Swapping side chains on a nanobody against a bacterial GIY-YIG domain protein

The surface that the nanobody covered on this bacterial GIY-YIG domain-containing protein took in short strands, their neighboring loops and the flanking helices. It mixed hydrophobic side chains with charged ones, many of them lysines and arginines. Every structure and every change in binding described here came from a computer model that rated predicted interfaces, and none was measured.

Target sequence: MNYTYIMKCRDGSLYTGWTNDLERRVREHNAGKGAKYTKSRRPVVLAYFEEFATREEAMSREYAIKRLKRKDKLRLLESEDNPVKKRKAGGD

Starting nanobody: QVQLAESGGGLVQAGGSLRLSCAASGRTSSLYAMGWFRQAPGKERDFVAGIQIYFPIPYYADSVKGRFTITRDNYKNTLYLQMDSLKPEDTAVYYCKGLAETGSGITFTDVWGQGTLVTVSS

Backbone model:
Amino acid sequence: MNYTYIMKCRDGSLYTGWTNDLERRVREHNAGKGAKYTKSRRPVVLAYFEEFATREEAMSREYAIKRLKRKDKLRLLESEDNPVKKRKAGGD
Amino acid sequence: QVQLAESGGGLVQAGGSLRLSCAASGRTSSLYAMGWFRQAPGKERDFVAGIQIYFPIPYYADSVKGRFTITRDNYKNTLYLQMDSLKPEDTAVYYCKGLAETGSGITFTDVWGQGTLVTVSS
């Protein structure tokens, strides 16, 4: 599977990327091996993702999301369909 | 506000095990990640393990990989650190940390517990 994702950085900024392994990529970002942008803004938290069958679809969606204004990215994060929010068990 | 309280520290022989707990209370819905840090005498506070609450993703420092396991009980809002194959160099005060979203929802801030002492005798 391939993923387009959004990280929320410590300073509240949003970073968009794609990967074939979400857990590996989050660990890489937090280890300072992900991107220059996120290295100085650690820790980062996976805040949103979309799943695709192909790399090309994930890369195309990454490009589209990067062009969104901040408020529209935040709407993705707050959506009831956000799979990250669906896996918040036990939080208040 | 979020409050964190650690427990479970103590004295154990090398090769032994301990389980630390960190109970979160207050405005726990603001927590997005939790973790463990430790401070040995004369040293800086070092990262041990962390976990993301939404879509759980555990991380470990290289020095504890394969020996320590971080988990969270969602119903109790409690973070655990299972420490196995303990070594004298694991001796430290262990601190629980929470990454909490501010009231504006824009940035994160750190919340710390008071710490619990772990002593590993040779």

Residues are numbered sequentially along each chain, without an antibody numbering scheme. At the start, the nanobody's CDR2 loop lay against the target's helices and the strand residues Val45 and Leu46, while CDR3 covered the target's stretch from Lys8 to Asp11 and reached Pro43. A script chose the swaps, all in the nanobody, and each variant was built from and compared with the incumbent, the best design up to that point.

I53Y, in CDR2, ranked far worse than the starting design. Ile53 had only grazed the target's Arg87, and the tyrosine found no lasting partner. The whole pose shifted, which suggests that the larger ring disturbed how the loop sat.

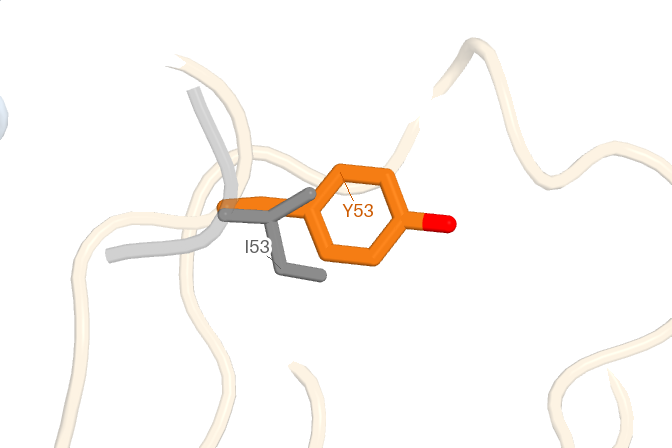
The I53Y swap, with the old side chain in gray and the new in orange; target residues, blue in these close-ups, are too distant to appear here. Here and below, any dashes link polar atoms that lie close in one sampled model; a bond that most other predictions lack is treated as absent in the text.

F55S in CDR2 with D110K in CDR3 brought a large predicted loss, and the model could not place the nanobody with confidence. Phe55 had nestled among the target's Leu22, Leu46, Phe49, Val84 and Arg87, while Asp110 had formed a salt bridge with its Arg10. Serine offers little hydrophobic surface and lysine reverses the charge, so either swap could have been responsible.

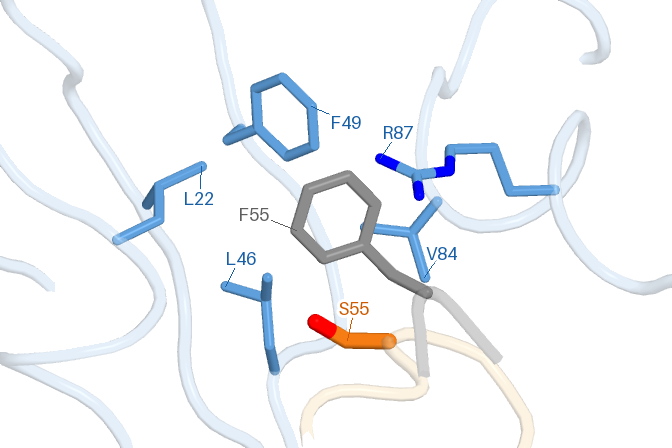
F55S laid onto the earlier design's pose, with target residues Leu22, Leu46, Phe49, Val84 and Arg87.

Y32W and A33I, both in CDR1, ranked better. Neither original residue had kept a steady hold on the target. Now Trp32 lay against the target's Val45, Val84 and Lys85, and Ile33 also reached Val45. The larger hydrophobic side chains probably buried surface that had gone unused, although their shares could not be separated. The nanobody's Phe55 also gained a backbone hydrogen bond with the target's Val84. This variant became the incumbent.

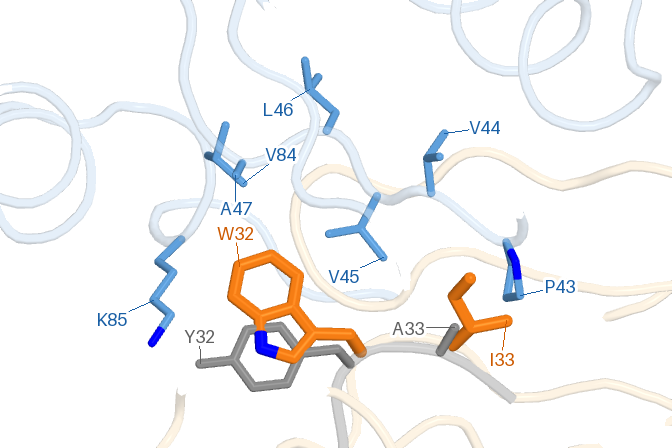
Y32W and A33I beside target residues Pro43 to Ala47, Val84 and Lys85.

T107S, in CDR3, left the ranking essentially unchanged. Serine rested against the target's Asp11 just as threonine had, so the missing methyl group seemed to matter little. The incumbent kept Thr107.

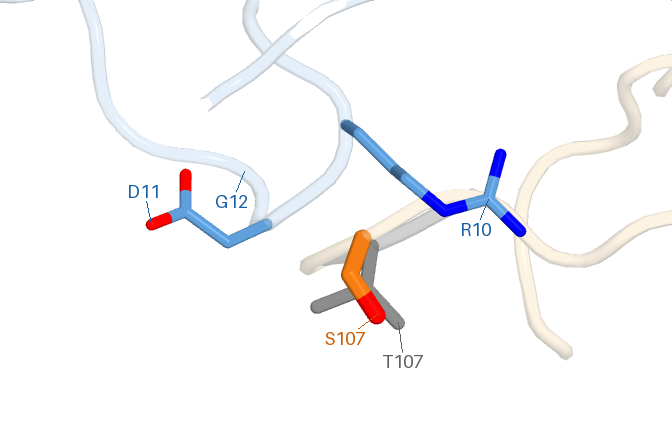
T107S beside the target's Arg10, Asp11 and Gly12.

With Y54W and P56H in CDR2, the nanobody was less likely to bind, by the model. Tyr54 had touched the target's Val84, Lys85 and Lys88; tryptophan kept only Lys88 and added a backbone hydrogen bond to Arg87. Histidine lost the contacts that Pro56 had made with the target's Arg87, Lys88 and Ala89. Reduced packing was a plausible cause, as was removing a proline that may have shaped the loop.

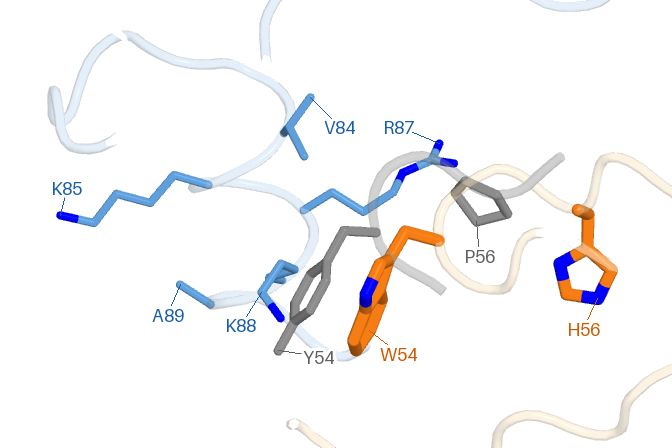
Y54W and P56H with the target's Val84, Lys85, Arg87, Lys88 and Ala89.

P58T, also in CDR2, was superior by the score. Position 58 made the same backbone hydrogen bond to the target's Arg27 before and after, so its own contacts did not explain the gain. Elsewhere, Trp32 moved from the target's Lys85 to Lys88, Ile33 reached Pro43, and Gln52 traded a hydrogen bond to the Leu46 backbone for one to Val44. Freeing the backbone from the proline ring may have let the loops settle differently. Thr58 joined Trp32 and Ile33 in the incumbent.

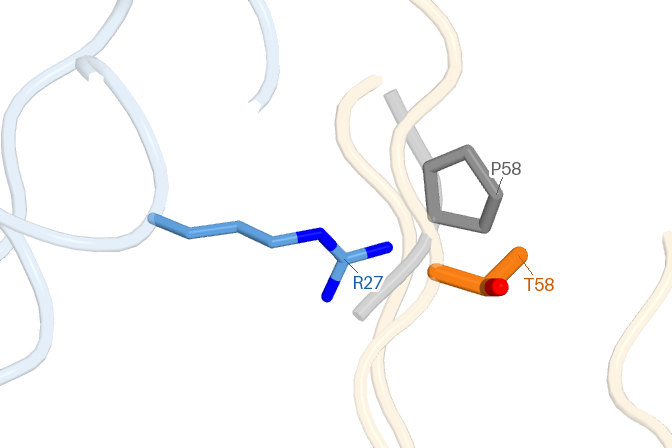
P58T next to the target's Arg27.

I57K in CDR2 with I106D in CDR3 was predicted to weaken binding greatly. Ile57 had lain along the target's helix at Glu23, Val26 and Arg27. Lysine gave up that packing and brought a positive charge near Arg27, and neighboring Thr58 lost its hydrogen bond to that arginine. Position 106 stayed at the margin of the interface, making the lysine the likelier cause.

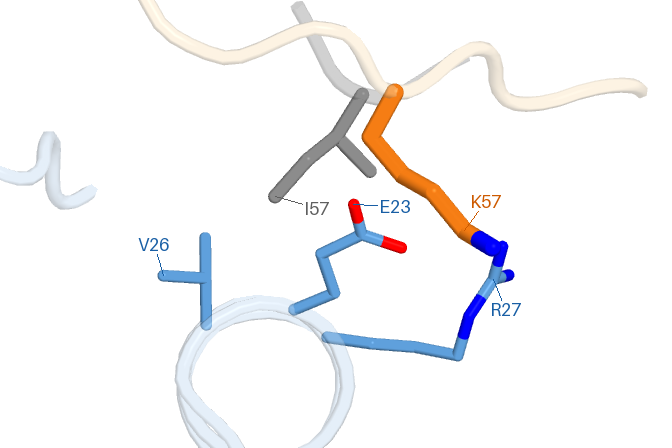
I57K with the target's Glu23, Val26 and Arg27.

L99W, in CDR3, proved far inferior by the score. Leucine had touched the target's Pro43, and tryptophan extended this to Cys9, Arg10 and Val45. However, the nanobody's Trp32 lost the target's Val84 and Lys88, and its Glu101 lost a salt bridge with Lys88. The bulky ring apparently won local contacts at the expense of the wider fit.

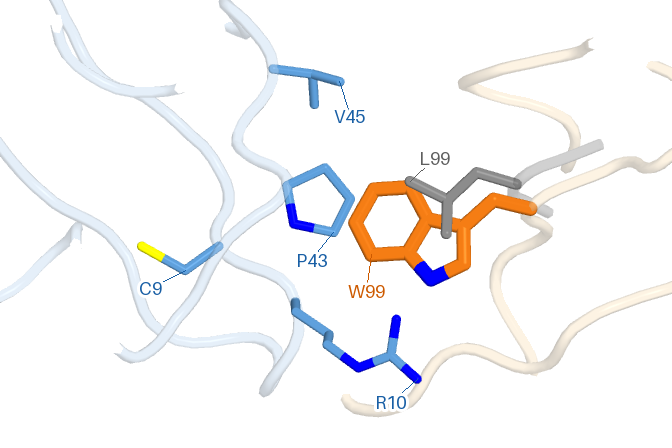
L99W among the target's Cys9, Arg10, Pro43 and Val45.

F108Y, further along CDR3, ranked worse. Phe108 had fitted against the target's Lys8, Cys9, Arg10 and Val45, with a backbone-to-backbone hydrogen bond to Arg10. Tyrosine preserved all of this except the Val45 contact, while Trp32 slipped away from the target's Val84 and Lys88. The added hydroxyl probably suited this snug, partly hydrophobic spot poorly.

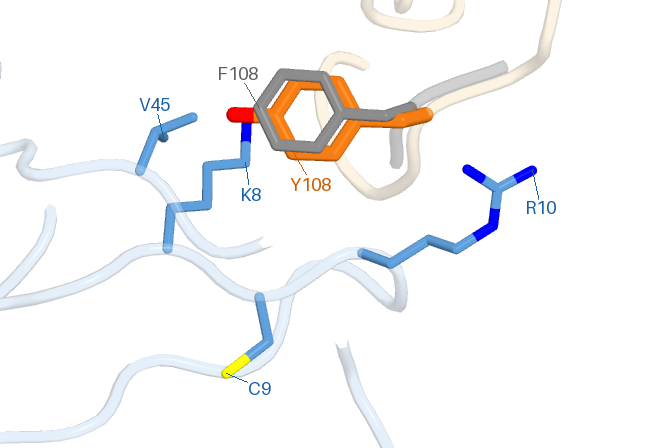
F108Y with the target's Lys8, Cys9, Arg10 and Val45.

I106L and D110R, both in CDR3, produced a large predicted loss. Leu106 made a backbone hydrogen bond to the target's Arg70, which isoleucine had only brushed. Arg110, though, put a positive charge beside the target's Arg10, where aspartate had formed a salt bridge. Turning attraction into repulsion was the more plausible explanation.

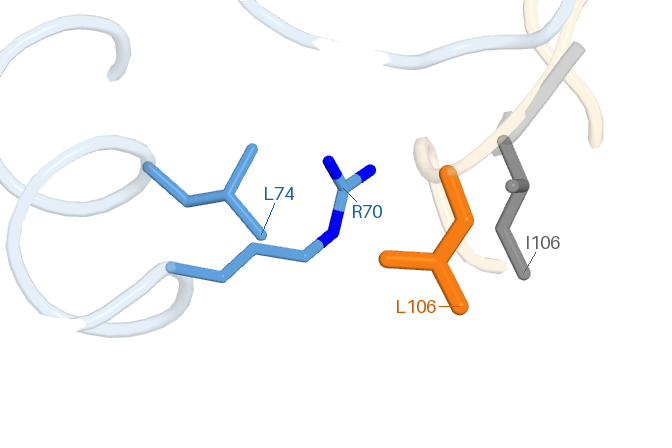
I106L near the target's Arg70 and Leu74.

Y59F in CDR2 with I106V in CDR3 ranked about level with the incumbent, which stayed. Phenylalanine leaned on the target's Arg27 as tyrosine had, and valine remained as peripheral as isoleucine. Contacts elsewhere were reshuffled, but neither the hydroxyl at 59 nor the extra carbon at 106 appeared essential.

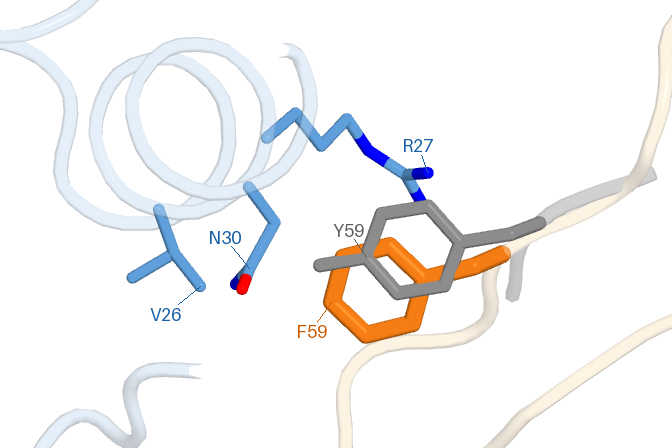
Y59F beside the target's Val26, Arg27 and Asn30.

Y54I in CDR2 with E101K in CDR3 made the nanobody much less likely to bind, by the model. Tyr54 had lain against the target's Lys88 and formed a backbone hydrogen bond to Arg87, whereas isoleucine touched only Val84. Glu101 had formed salt bridges with the target's Lys8 and Lys88, and lysine found no stable partner. The charge reversal was an obvious suspect, though both swaps had removed contacts.

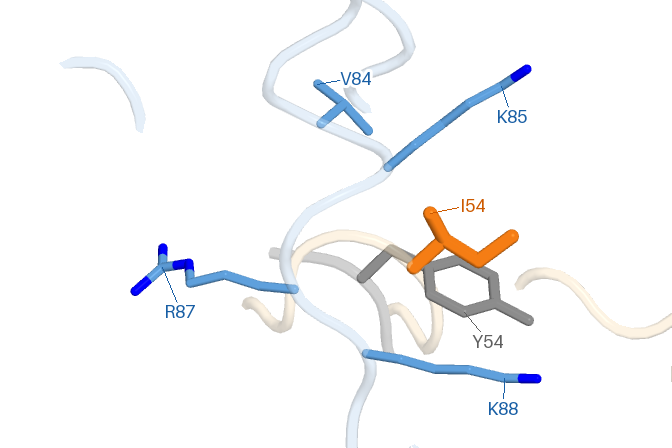
Y54I with the target's Val84, Lys85, Arg87 and Lys88.

F108W with T109Q, neighbors in CDR3, was inferior by the score. Tryptophan covered the same target residues as phenylalanine and added Pro43, but lost the backbone hydrogen bond with Arg10. Glutamine gave up threonine's faint contact with that arginine. The larger ring may have pushed the backbone out of position, although a role for T109Q could not be excluded.

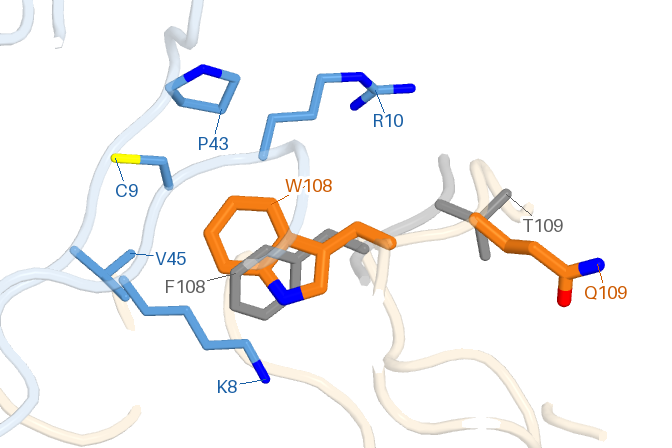
F108W and T109Q with the target's Lys8, Cys9, Arg10, Pro43 and Val45.

F55V and I57V, both in CDR2, were predicted to strengthen binding. In the incumbent, Phe55 had touched the target's Leu22, Glu23, Val26 and Leu46, and valine retained only Val26. Val57 kept isoleucine's contacts with Glu23, Val26 and Arg27, and Pro56 between them newly met Glu23. The thinner set of contacts did not readily explain the gain, but smaller hydrophobic side chains may have seated the loop more comfortably against the helix. Both valines were carried into the incumbent.

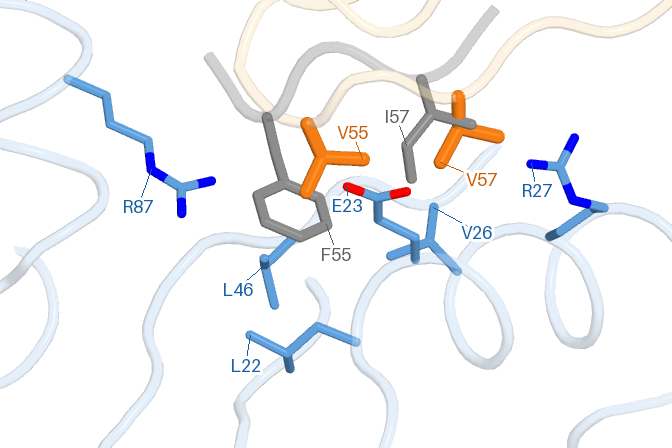
F55V and I57V among the target's Leu22, Glu23, Val26, Arg27, Leu46 and Arg87.

P56I in CDR2 with F108D in CDR3 ranked far worse, and no reliable pose emerged. Pro56 had touched the target's Glu23, and Phe108 had filled the spot between its Lys8 and Val45. A small charged aspartate could hardly reproduce that ring's packing, and losing the proline may also have altered CDR2.

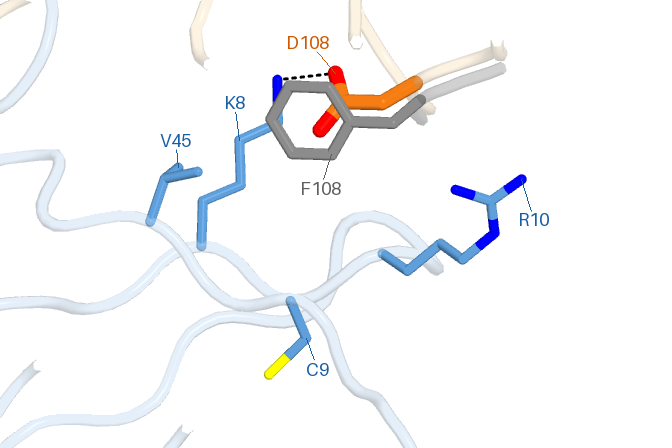
F108D with the target's Lys8, Cys9, Arg10 and Val45.

T107S with F108L, in CDR3, gave a predicted loss. Serine again maintained contact with the target's Asp11. Leucine held on to Arg10, backbone hydrogen bond included, and to Val45, but no longer reached Lys8 or Cys9. Since T107S alone had been neutral in an earlier incumbent, the loss probably came from leucine covering less of the site than phenylalanine.

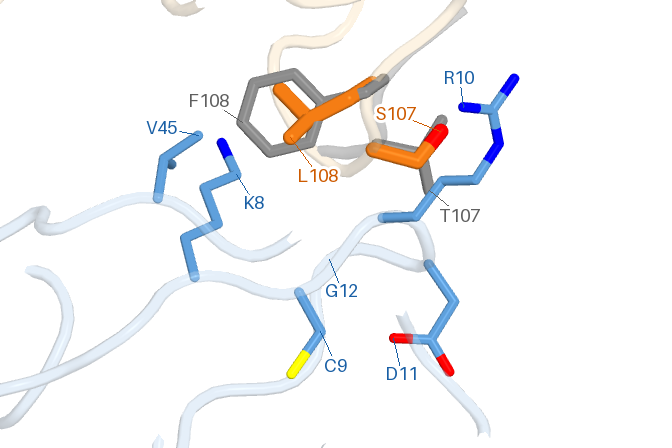
F108L and T107S with target residues Lys8 to Gly12 and Val45.

T107Q and D110Q, in CDR3, were far inferior by the score, leaving the model unsure where the nanobody sat. Thr107 had touched the target's Asp11, and Asp110 had paired with its Arg10. Neutral glutamine cannot form that salt bridge, which hinted that merely avoiding repulsion at 110 was not enough, though the longer side chain at 107 may have contributed.

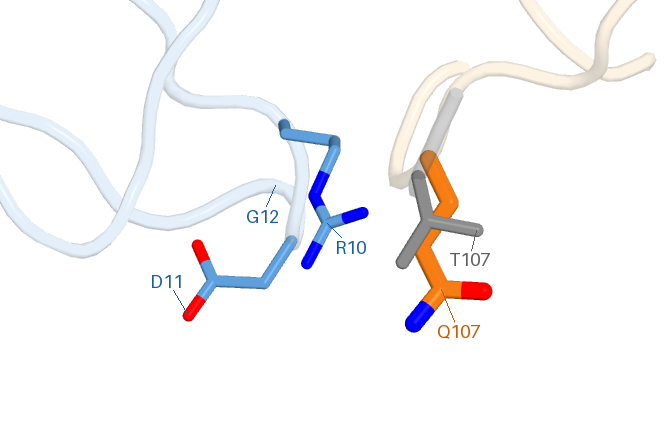
T107Q beside the target's Arg10, Asp11 and Gly12.

Y54W in CDR2 with D110W in CDR3 was predicted to weaken binding sharply. Trp54 reproduced tyrosine's contacts with the target's Arg87 and Lys88, including the backbone hydrogen bond. Trp110 exchanged the salt bridge to the target's Arg10 for contact with Pro43. That exchange seemed the likelier cause, though Y54W had also been part of an earlier losing pair.

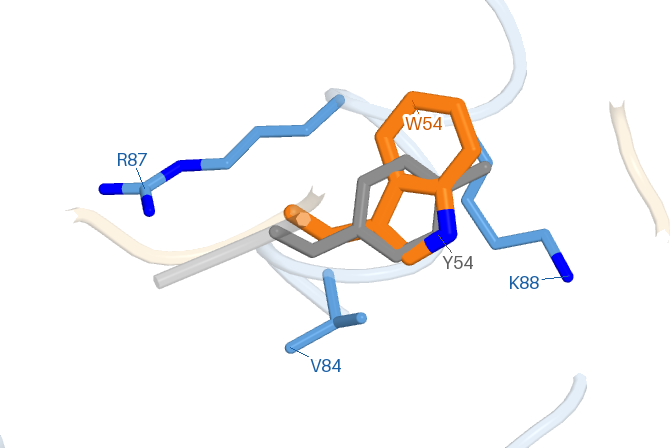
Y54W with the target's Val84, Arg87 and Lys88.

I106Y, in CDR3, made no appreciable difference to the ranking, and the incumbent stood. Tyrosine only skimmed the target's Lys8, Gly12, Arg70 and Leu74, engaging little more than isoleucine had. The position seemed to lie at the rim, where extra bulk neither helped nor hindered.

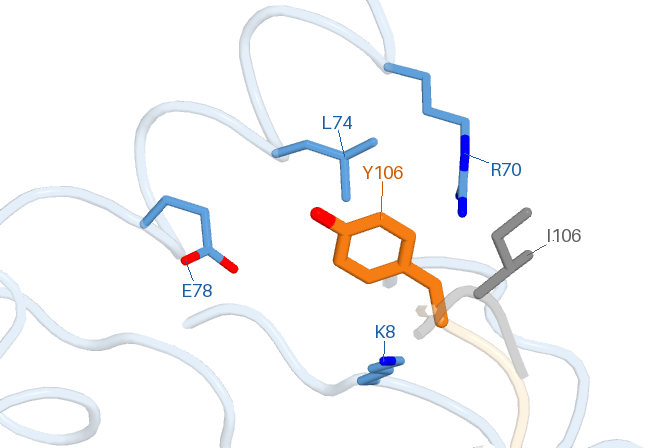
I106Y near the target's Lys8, Arg70, Leu74 and Glu78.

The best design overall carried Y32W, A33I, F55V, I57V and P58T. It ranked far better than the start, and its interface was predicted with confidence.

Final nanobody: QVQLAESGGGLVQAGGSLRLSCAASGRTSSLWIMGWFRQAPGKERDFVAGIQIYVPVTYYADSVKGRFTITRDNYKNTLYLQMDSLKPEDTAVYYCKGLAETGSGITFTDVWGQGTLVTVSS

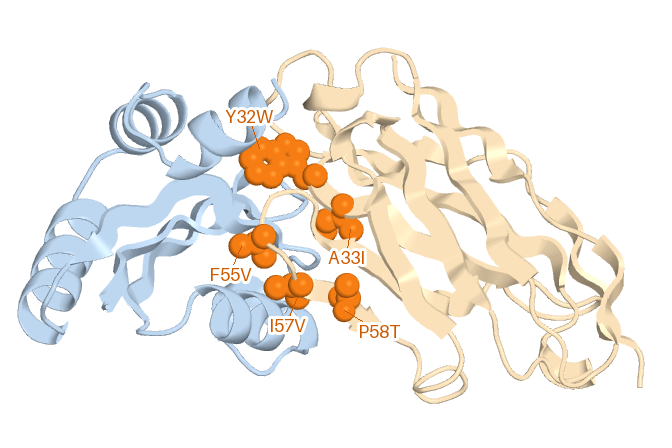
The final complex, with the target in pale blue, the nanobody in pale orange and the side chains that differ from the start as orange spheres.

Against this target, the predictions favored hydrophobic cover around its Val45, with tryptophan at nanobody position 32 and isoleucine at 33. Along the helix bearing the target's Glu23, Val26 and Arg27, they favored compact valines at 55 and 57 and threonine over proline at 58. The nanobody's Tyr54 supplied contact with the target's Arg87 and Lys88, and no variant replacing it or Pro56 did better.

In CDR3, the predictions favored phenylalanine at 108 over every alternative tried, along with acidic side chains facing the target's basic ones: Glu101 for Lys8 and Lys88, and Asp110 for Arg10. Every variant that removed either acid ranked far worse, although each carried a second swap. Nanobody positions 59, 106 and 107 tolerated some substitutions without a predicted gain. The changes to avoid, by the model, were new positive charges at 57, 101 or 110, a large aromatic ring at 53 or 99, and any swap that won local contacts by disturbing the fit of the surrounding loops.